Designing a minibinder against a Sphingomonadaceae SHOCT domain-containing protein

Our target was a SHOCT domain-containing protein from Sphingomonadaceae, or possibly one domain of it: MIAAMGELKMQAPEGELKGSGVTVWVEGDAILIKYSVMYYGFLGTKRVPVENIKAITWNEPGVWIAGWLELSILGEKAPNPNASPNVQNQNRLKFGDADRDRFAALKDWIESKMVRPEAVAGSSVADEIEKLANLRDRGILSEAEFATQKARLLA

We began with this 68-residue minibinder: QLSVEDLTESDFDDFLDFYRDVEIARRFGGPPPQPNPDYDEETFPELMDKFAKIYKRKKKKEFKKKNQ

Co-folded model of the target and the binder:
């Protein structure tokens, strides 16, 4: 009788993703990034709650170039300008072509969390319809205007 | 931090990954990965030497155990 939580199955990549000098995994709604001491010194492990991720930038890997997934993190201080380029670019998670699909799944998972600014998917549309209905009931929208806007929200 | 006694297994696994990347570059003729230049000129060689010694001891012991 265990109803599998299909939402959980669909999105977060399982296990550890190995990049160039980083190991990345998901715990709950946060990304953990373990930085190699050899490539990054003693940054250790950084925990990035997805709610703090403001934007993602993606560079497709190829045979001759590394791919990368770059996180723009809200409230994070600028890196030390005297640090190495790796440390300064620590939020750019590099990977090879062989790891592309795993990092793409991570990217898709993060984006699914970012695109839903409301707490529950679908309730945002329901909330907007309720707001439109209130405007109609108050005489601010005609019935035809309400139906038009409702149809656009449900498309 | 710089002490061998403070290293976790995860740090040692990261060292193994770096060593593997060095060997891949050497084998295929690419430029070897560059270690973080933020280490001072004496600290990084000492760290590398300690990791290499630990790697050799662990690898030898684990190989013997698995092949018995």
């Amino acid at each position: 009788m265990i109803a599998a939580m299909g939402e959980l199955k669909m999105q977060a990549p399982e296990g550890e993703l190995k990049g160039s000098g980083v190991t990345v995994w998901v715990e709950g709604d946060a990304i953990l990034i373990k930085y190699s001491v050899m490539y990054y010194g003693f940054l250790g492990t950084k925990r990035v709650p997805v709610e703090n991720i403001k934007a993602i930038t993606w560079n497709e890997p190829g045979v001759w170039i590394a791919g990368w997934l770059e996180l723009s993190i809200l409230g994070e201080k600028a890196p030390n300008p005297n640090a190495s380029p790796n440390v300064q670019n620590q939020n750019r998670l590099k990977f090879g072509d062989a790891d592309r699909d795993r990092f793409a799944a991570l990217k898709d998972w993060i984006e699914s969390k970012m695109v839903r600014p409301e707490a529950v998917a679908g309730s945002s549309v329901a909330d907007e319809i309720e707001k439109l209905a209130n405007l109609r009931d108050r005489g601010i929208l005609s019935e035809a205007e309400f139906a038009t806007q409702k149809a656009r929200l449900l498309a | 931090q710089l002490s061998v006694e403070d290293l976790t297994e995860s740090d040692f696994d990261d060292f193994l990954d770096f060593y593997r990347d060095v060997e891949i570059a050497r084998r295929f003729g690419g430029p070897p990965p560059q270690p973080n230049p933020d280490y001072d000129e004496e600290t990084f060689p000492e760290l590398m030497d300690k990791f290499a010694k630990i790697y050799k001891r662990k690898k030898k012991k684990e190989f013997k155990k698995k092949n018995q």

The site on the target offered a hydrophobic, largely aromatic stretch: helical V37, M38, Y39 and Y40, followed by G41 and F42 in a loop. It also included the positively charged K18 and K34, along with T23, S36, G44, the loop from N82 to S84, and V87.

Every structure and binding outcome here came from computation, and none from measurement. In each round, a script made a few swaps in the best design so far, which I'll call the parent sequence.

1. The first round tried Q1→L/P33→L, both in binder loops. The starting design had no reliable placement on the target, so I can't tell you what the old residues touched. The swaps rendered the binder less potent in its predicted binding. The variant had no reliable placement either, leaving no contacts to explain the loss, and we kept the starting sequence.

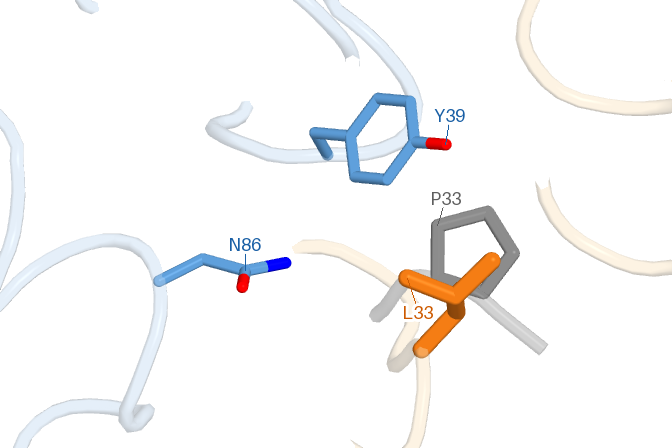
Here is P33→L near target Y39 and N86, with the old side chain in gray, the new one in orange and target residues in blue. Here and below, any dashes link polar atoms that lie close in one sampled model; the text follows the consensus of the predictions, so the two can differ.

2. Next came F18→M/D21→M, which put flexible methionines in place of an aromatic ring and an acid in the binder's first helix, neither with known partners. This variant was predicted to bind the target worse. Its position remained uncertain, so the cause did too, and the swaps were dropped.

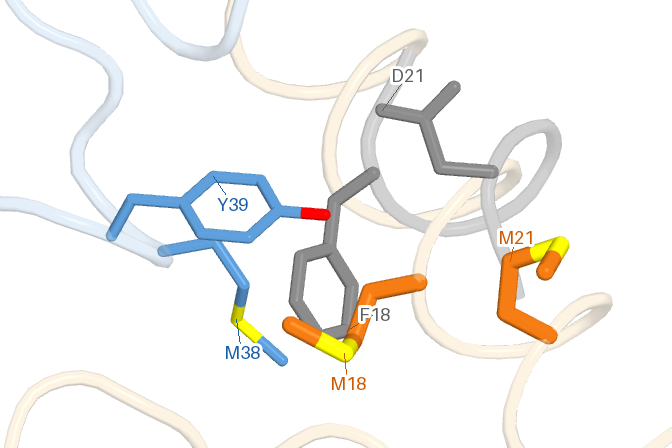
This view shows F18→M/D21→M with target M38 and Y39.

3. S10→Y/D17→W/P37→Q added large aromatics to the first helix and replaced a loop proline, again at positions with no assignable contacts. The computed outcome, with the parent sequence as the point of comparison, was a loss. The extra aromatic surface brought no defined binding mode, and the parent stayed as it was.

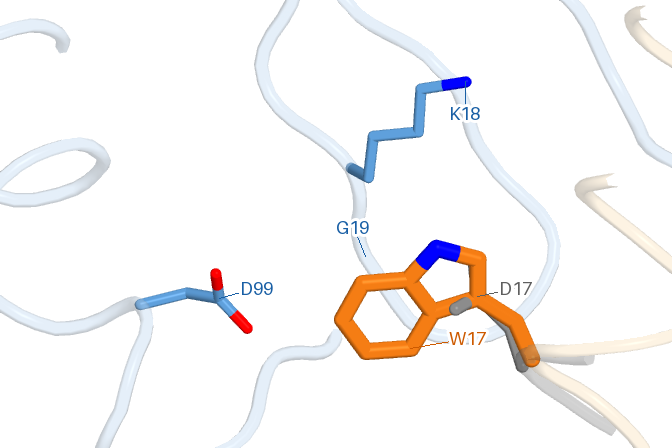
D17→W appears with target K18, G19 and D99.

4. P37→T/Y39→F changed the loop between the binder's helices, whose contacts were still undefined. Versus the parent sequence, the variant was predicted to be the stronger binder, and we carried both swaps forward. Now there was a credible complex. Binder F39 lay against target V37, G41 and F42, while binder T37 just grazed target S84. Removing the tyrosine hydroxyl plausibly suited the ring to that nonpolar patch, although the swaps were not tested separately.

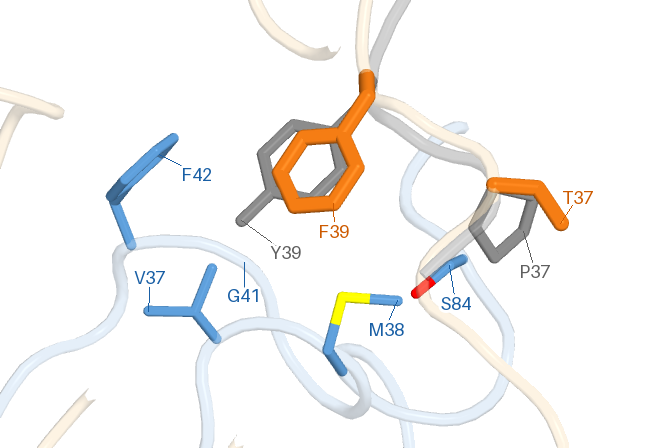
P37→T/Y39→F is shown with target V37, M38, G41, F42 and S84.

5. Then came D14→L/D38→Y. Binder D14, in the first helix, formed salt bridges with target K18 and K34 and rested against target S36, while loop residue D38 brushed target A83 and S84. According to the prediction, the variant bound far worse than the parent sequence. It no longer settled into a clear position and was discarded. Leucine cannot pair with a lysine's charge, which may explain the loss, though the bulky tyrosine could also have contributed.

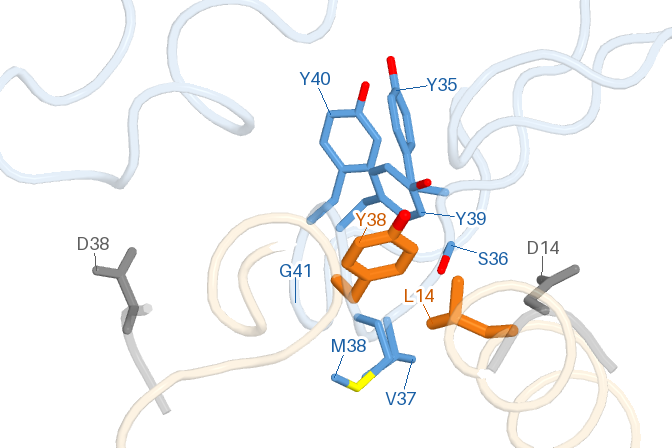
Here we see D14→L/D38→Y with the target stretch from Y35 to G41.

6. In D11→M/N36→D, the first swap replaced a helix residue that formed a salt bridge with target K34. The second replaced a loop residue that lay against target Y40 and G41 and hydrogen-bonded, backbone to backbone, with target M38. With these swaps applied, predicted binding was sharply reduced, and we kept the parent. No dependable complex remained. Losing the charge pair or putting a charge beside the aromatic stretch could each have been responsible.

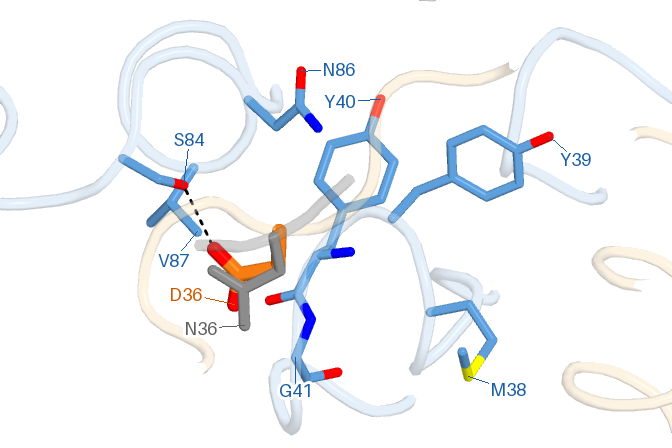
N36→D is drawn with target M38 through G41, S84, N86 and V87.

7. L2→M/E46→K involved a leucine near the binder's N terminus, which touched target F42 and G44, and a second-helix glutamate with no lasting target contact. The pair rendered the binder more potent in the model and entered the parent sequence. M2 kept the leucine's partners. Elsewhere, binder D38 settled against target A83, and binder F44 against target M38. A small adjustment in fit may have helped, but neither swap can take the credit alone.

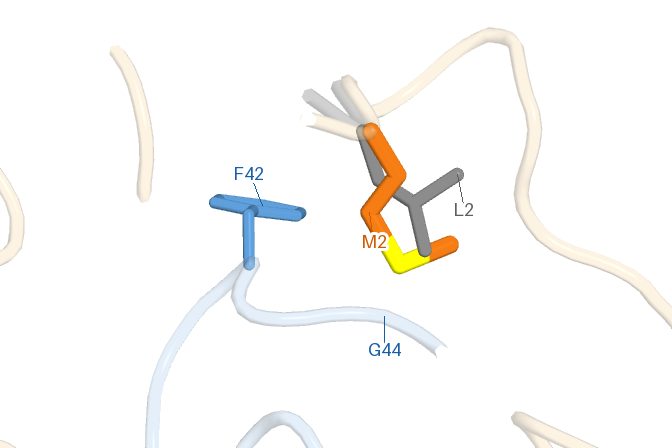
L2→M appears beside target F42 and G44.

8. R57→E/K59→L reversed one positive charge and removed another in the second helix, where neither residue consistently met the target. The variant was predicted to bind about as well as the parent sequence, which we retained. The new side chains also stayed off the interface, probably the reason so little changed.

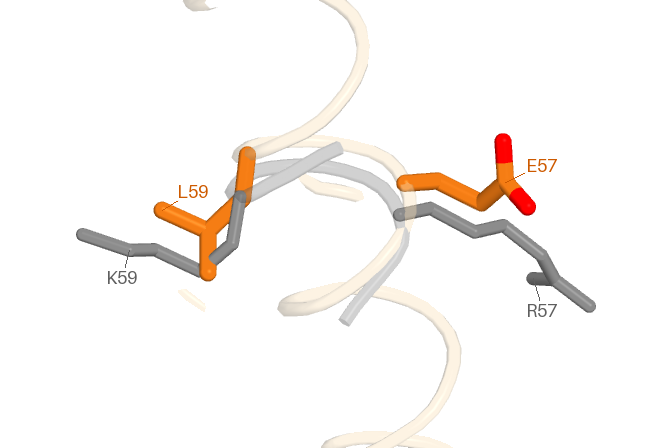
This is R57→E/K59→L, with no target residue near enough to draw.

9. D11→T/D38→L/L47→N spanned both helices and the connecting loop. Binder D11 paired with target K34, binder D38 touched target A83 and S84 and hydrogen-bonded to the latter's backbone, and binder L47 nestled against target V37 and F42. Compared with the parent sequence, the computed outcome was a large loss. The variant could not be placed with confidence and was set aside. Each swap removed chemistry suited to its partners, so any or all may have mattered.

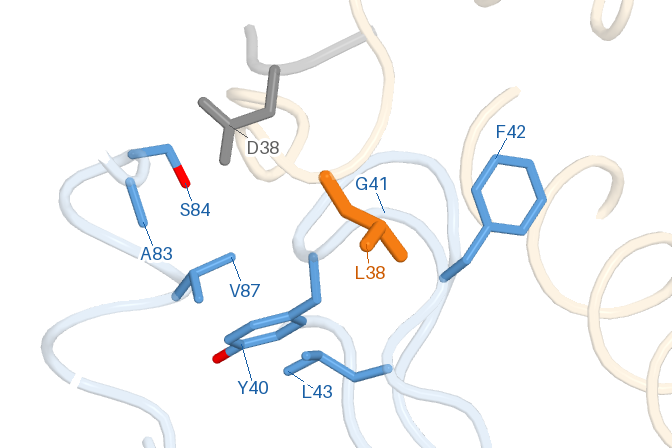
D38→L is shown with target Y40 through L43, A83, S84 and V87.

10. D11→Q/F15→A/F18→Y fell entirely within the first helix. Binder D11 bridged to target K34, both phenylalanines contacted target M38, and binder F18 also met target Y39. Versus the parent sequence, the variant was expected to be much the weaker binder, and it was not kept. Its binding mode became uncertain. Plausible causes were the missing charge, the loss of a ring against the methionine, and a new hydroxyl at a nonpolar contact.

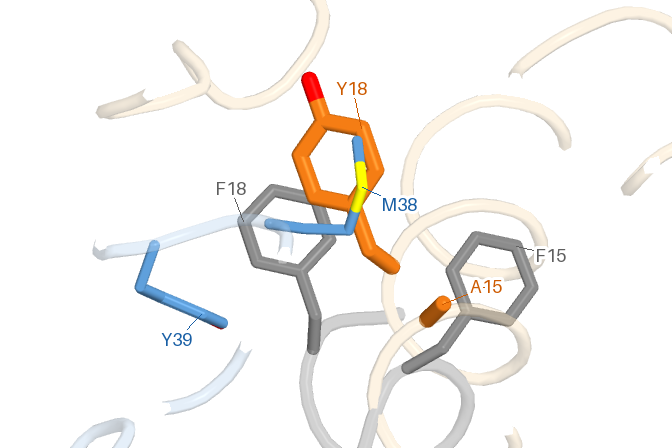
Here are F15→A and F18→Y with target M38 and Y39.

11. G30→L/T37→P/K61→R included a return to the original proline. Binder T37 had only skimmed target S84, while G30 in the loop and K61 in the second helix had no persistent target partner. According to the prediction, this variant bound better than the parent sequence, and it took over that role. Binder P37 sat more fully against target S84 and binder P35 gained contact with target M38, although binder Q34 lost a backbone hydrogen bond to target N86. L30 and R61 stayed off the interface. Proline may have stiffened the loop in a useful shape, but its effect was not isolated.

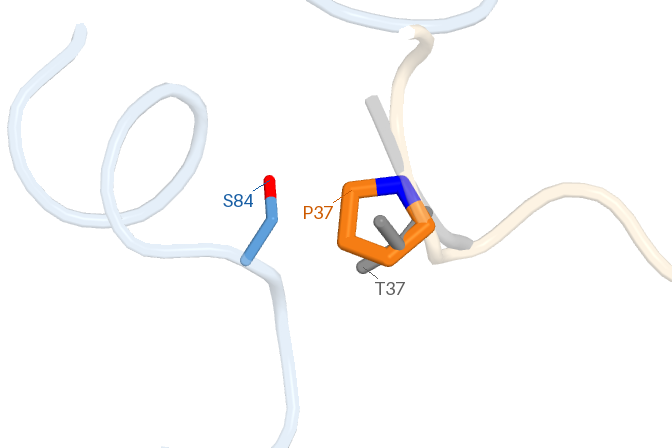
T37→P is drawn next to target S84.

12. Y55→G/K59→L altered second-helix positions that had no stable contact with the target. With these swaps applied, modelled binding was enhanced, and both were carried forward. Neither new residue engaged the target, but binder M48 now reached target M38. Any effect was presumably indirect, and the contacts don't tell us how it arose, particularly since glycine usually destabilizes a helix.

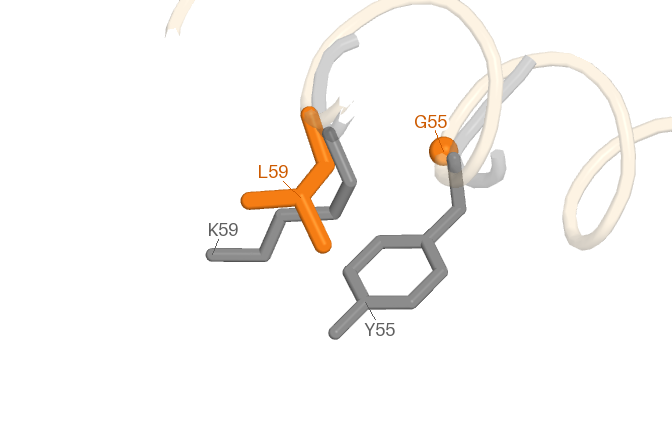
This is Y55→G/K59→L, with no target residue within drawing range.

13. Next was S3→K/L47→D. Binder S3, in the N-terminal loop, made glancing contact with target F42, and binder L47 lay against target V37 and F42. The swaps rendered the binder far less potent in the prediction, so the parent stood. No trustworthy placement survived. Pressing an acid against hydrophobic side chains is costly and seems the likelier cause, though the lysine cannot be excluded.

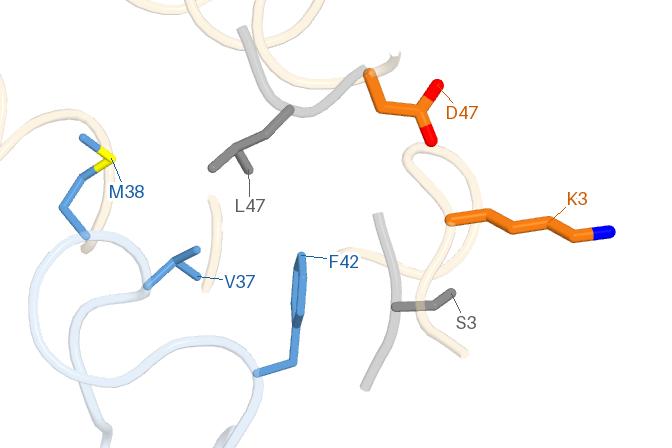
S3→K/L47→D appears with target V37, M38 and F42.

14. D14→E/N36→D lengthened one side chain and charged another. Binder D14 paired with target K34 and touched target S36. Binder N36 by now lay against target Y39 and Y40 and hydrogen-bonded to target S84 and the backbones of target M38 and Y39. The variant was predicted to bind far worse and was dropped. E14 kept the same partners, but D36 lost its hydrogen bond and packing with target Y39 while picking up target G41. Nearby, binder D38 lost its contact with target A83 and its hydrogen bonds to target S84. Unlike asparagine, a charged aspartate side chain cannot donate a hydrogen bond, and it may also have repelled D38. That casts suspicion on position 36 without proving the case.

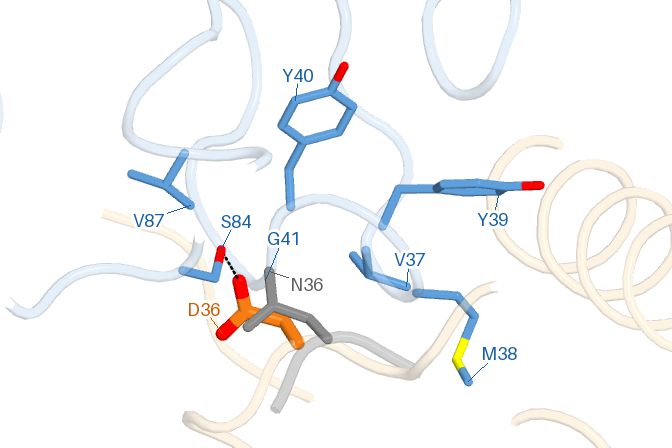
N36→D is shown with target V37 through G41, S84 and V87.

15. N36→F/L47→I replaced that same hydrogen-bonding asparagine and the leucine that contacted target V37 and F42. The predicted outcome against the parent sequence was a loss, and neither swap was kept. Binder F36 retained the backbone bond to target M38 and touched target Y40, G41 and V87, but lacked the hydrogen bonds to target Y39 and S84. Binder I47 reached only target F42. Binder P35 also let go of target M38, and binder D38 of target A83 and the S84 backbone. The ring's new contacts apparently could not offset these losses.

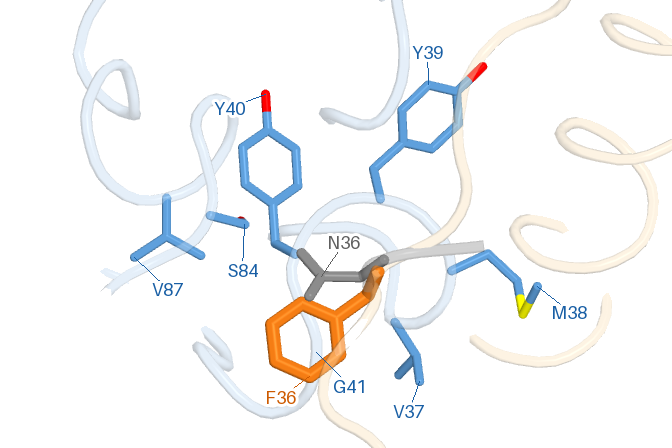
Here is N36→F with target V37 through G41, S84 and V87.

16. F15→Y/N36→H changed a first-helix ring that rested on target M38, together with the asparagine linked to target M38, Y39, Y40 and S84. Versus the parent sequence, the variant was modelled as the weaker binder, so the parent remained. Binder Y15 still touched target M38. Binder H36 kept the backbone bond and lay against target Y40 and G41, but lost target Y39 and S84. Binder P35 and D38 gave up the same contacts as in the previous round. Histidine probably could not reproduce asparagine's geometry, though the tyrosine may have contributed.

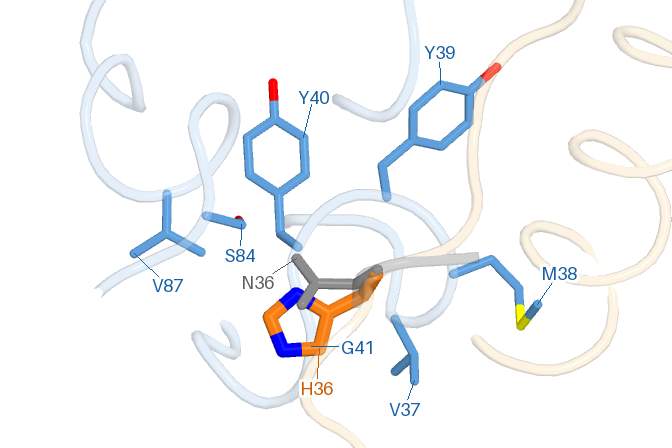
N36→H is drawn with target V37 through G41, S84 and V87.

The best design overall came from round 12: QMSVEDLTESDFDDFLDFYRDVEIARRFGLPPPQPNPDFDEETFPKLMDKFAKIGKRKLKREFKKKNQ

It carried L2→M/G30→L/Y39→F/E46→K/Y55→G/K59→L/K61→R and was predicted to bind far better than the starting design, with a confidently modelled interface.

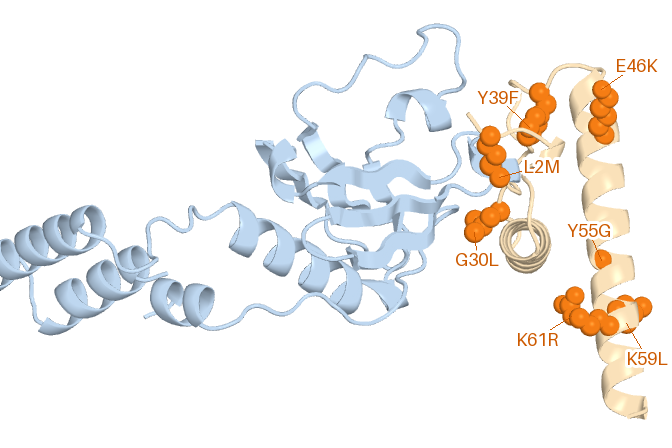
The whole final complex has the target in pale blue and the binder in pale orange, with side chains that differ from the start as orange spheres.

So what did this target want? The predictions favored hydrophobic cover for target M38 and F42. Binder F15, F18, Y19, P35, F44 and M48 gathered around the methionine, while binder M2, V4, L7, F39, T43 and L47 met the phenylalanine. Phenylalanine at binder position 39 and leucine at 47 also reached target V37. Target Y39 was met by packing from binder F18 and P33 and a hydrogen bond from binder D21.

Around that core, the predictions favored specific polar partners: aspartates at binder positions 11 and 14 for target K34, and a binder loop of N36, P37 and D38 against target S84, with N36 also bonding to the backbone of target M38 and Y39.

Because swaps always came in groups, the warnings are inferences. Still, every variant that replaced binder D11, D14, N36, D38 or L47 was predicted to bind worse, even when the chemistry changed little. The predictions favored leaving those residues and the rings at 15 and 18 intact, keeping charge off the hydrophobic patch, and exploring at the edges of the interface or away from it.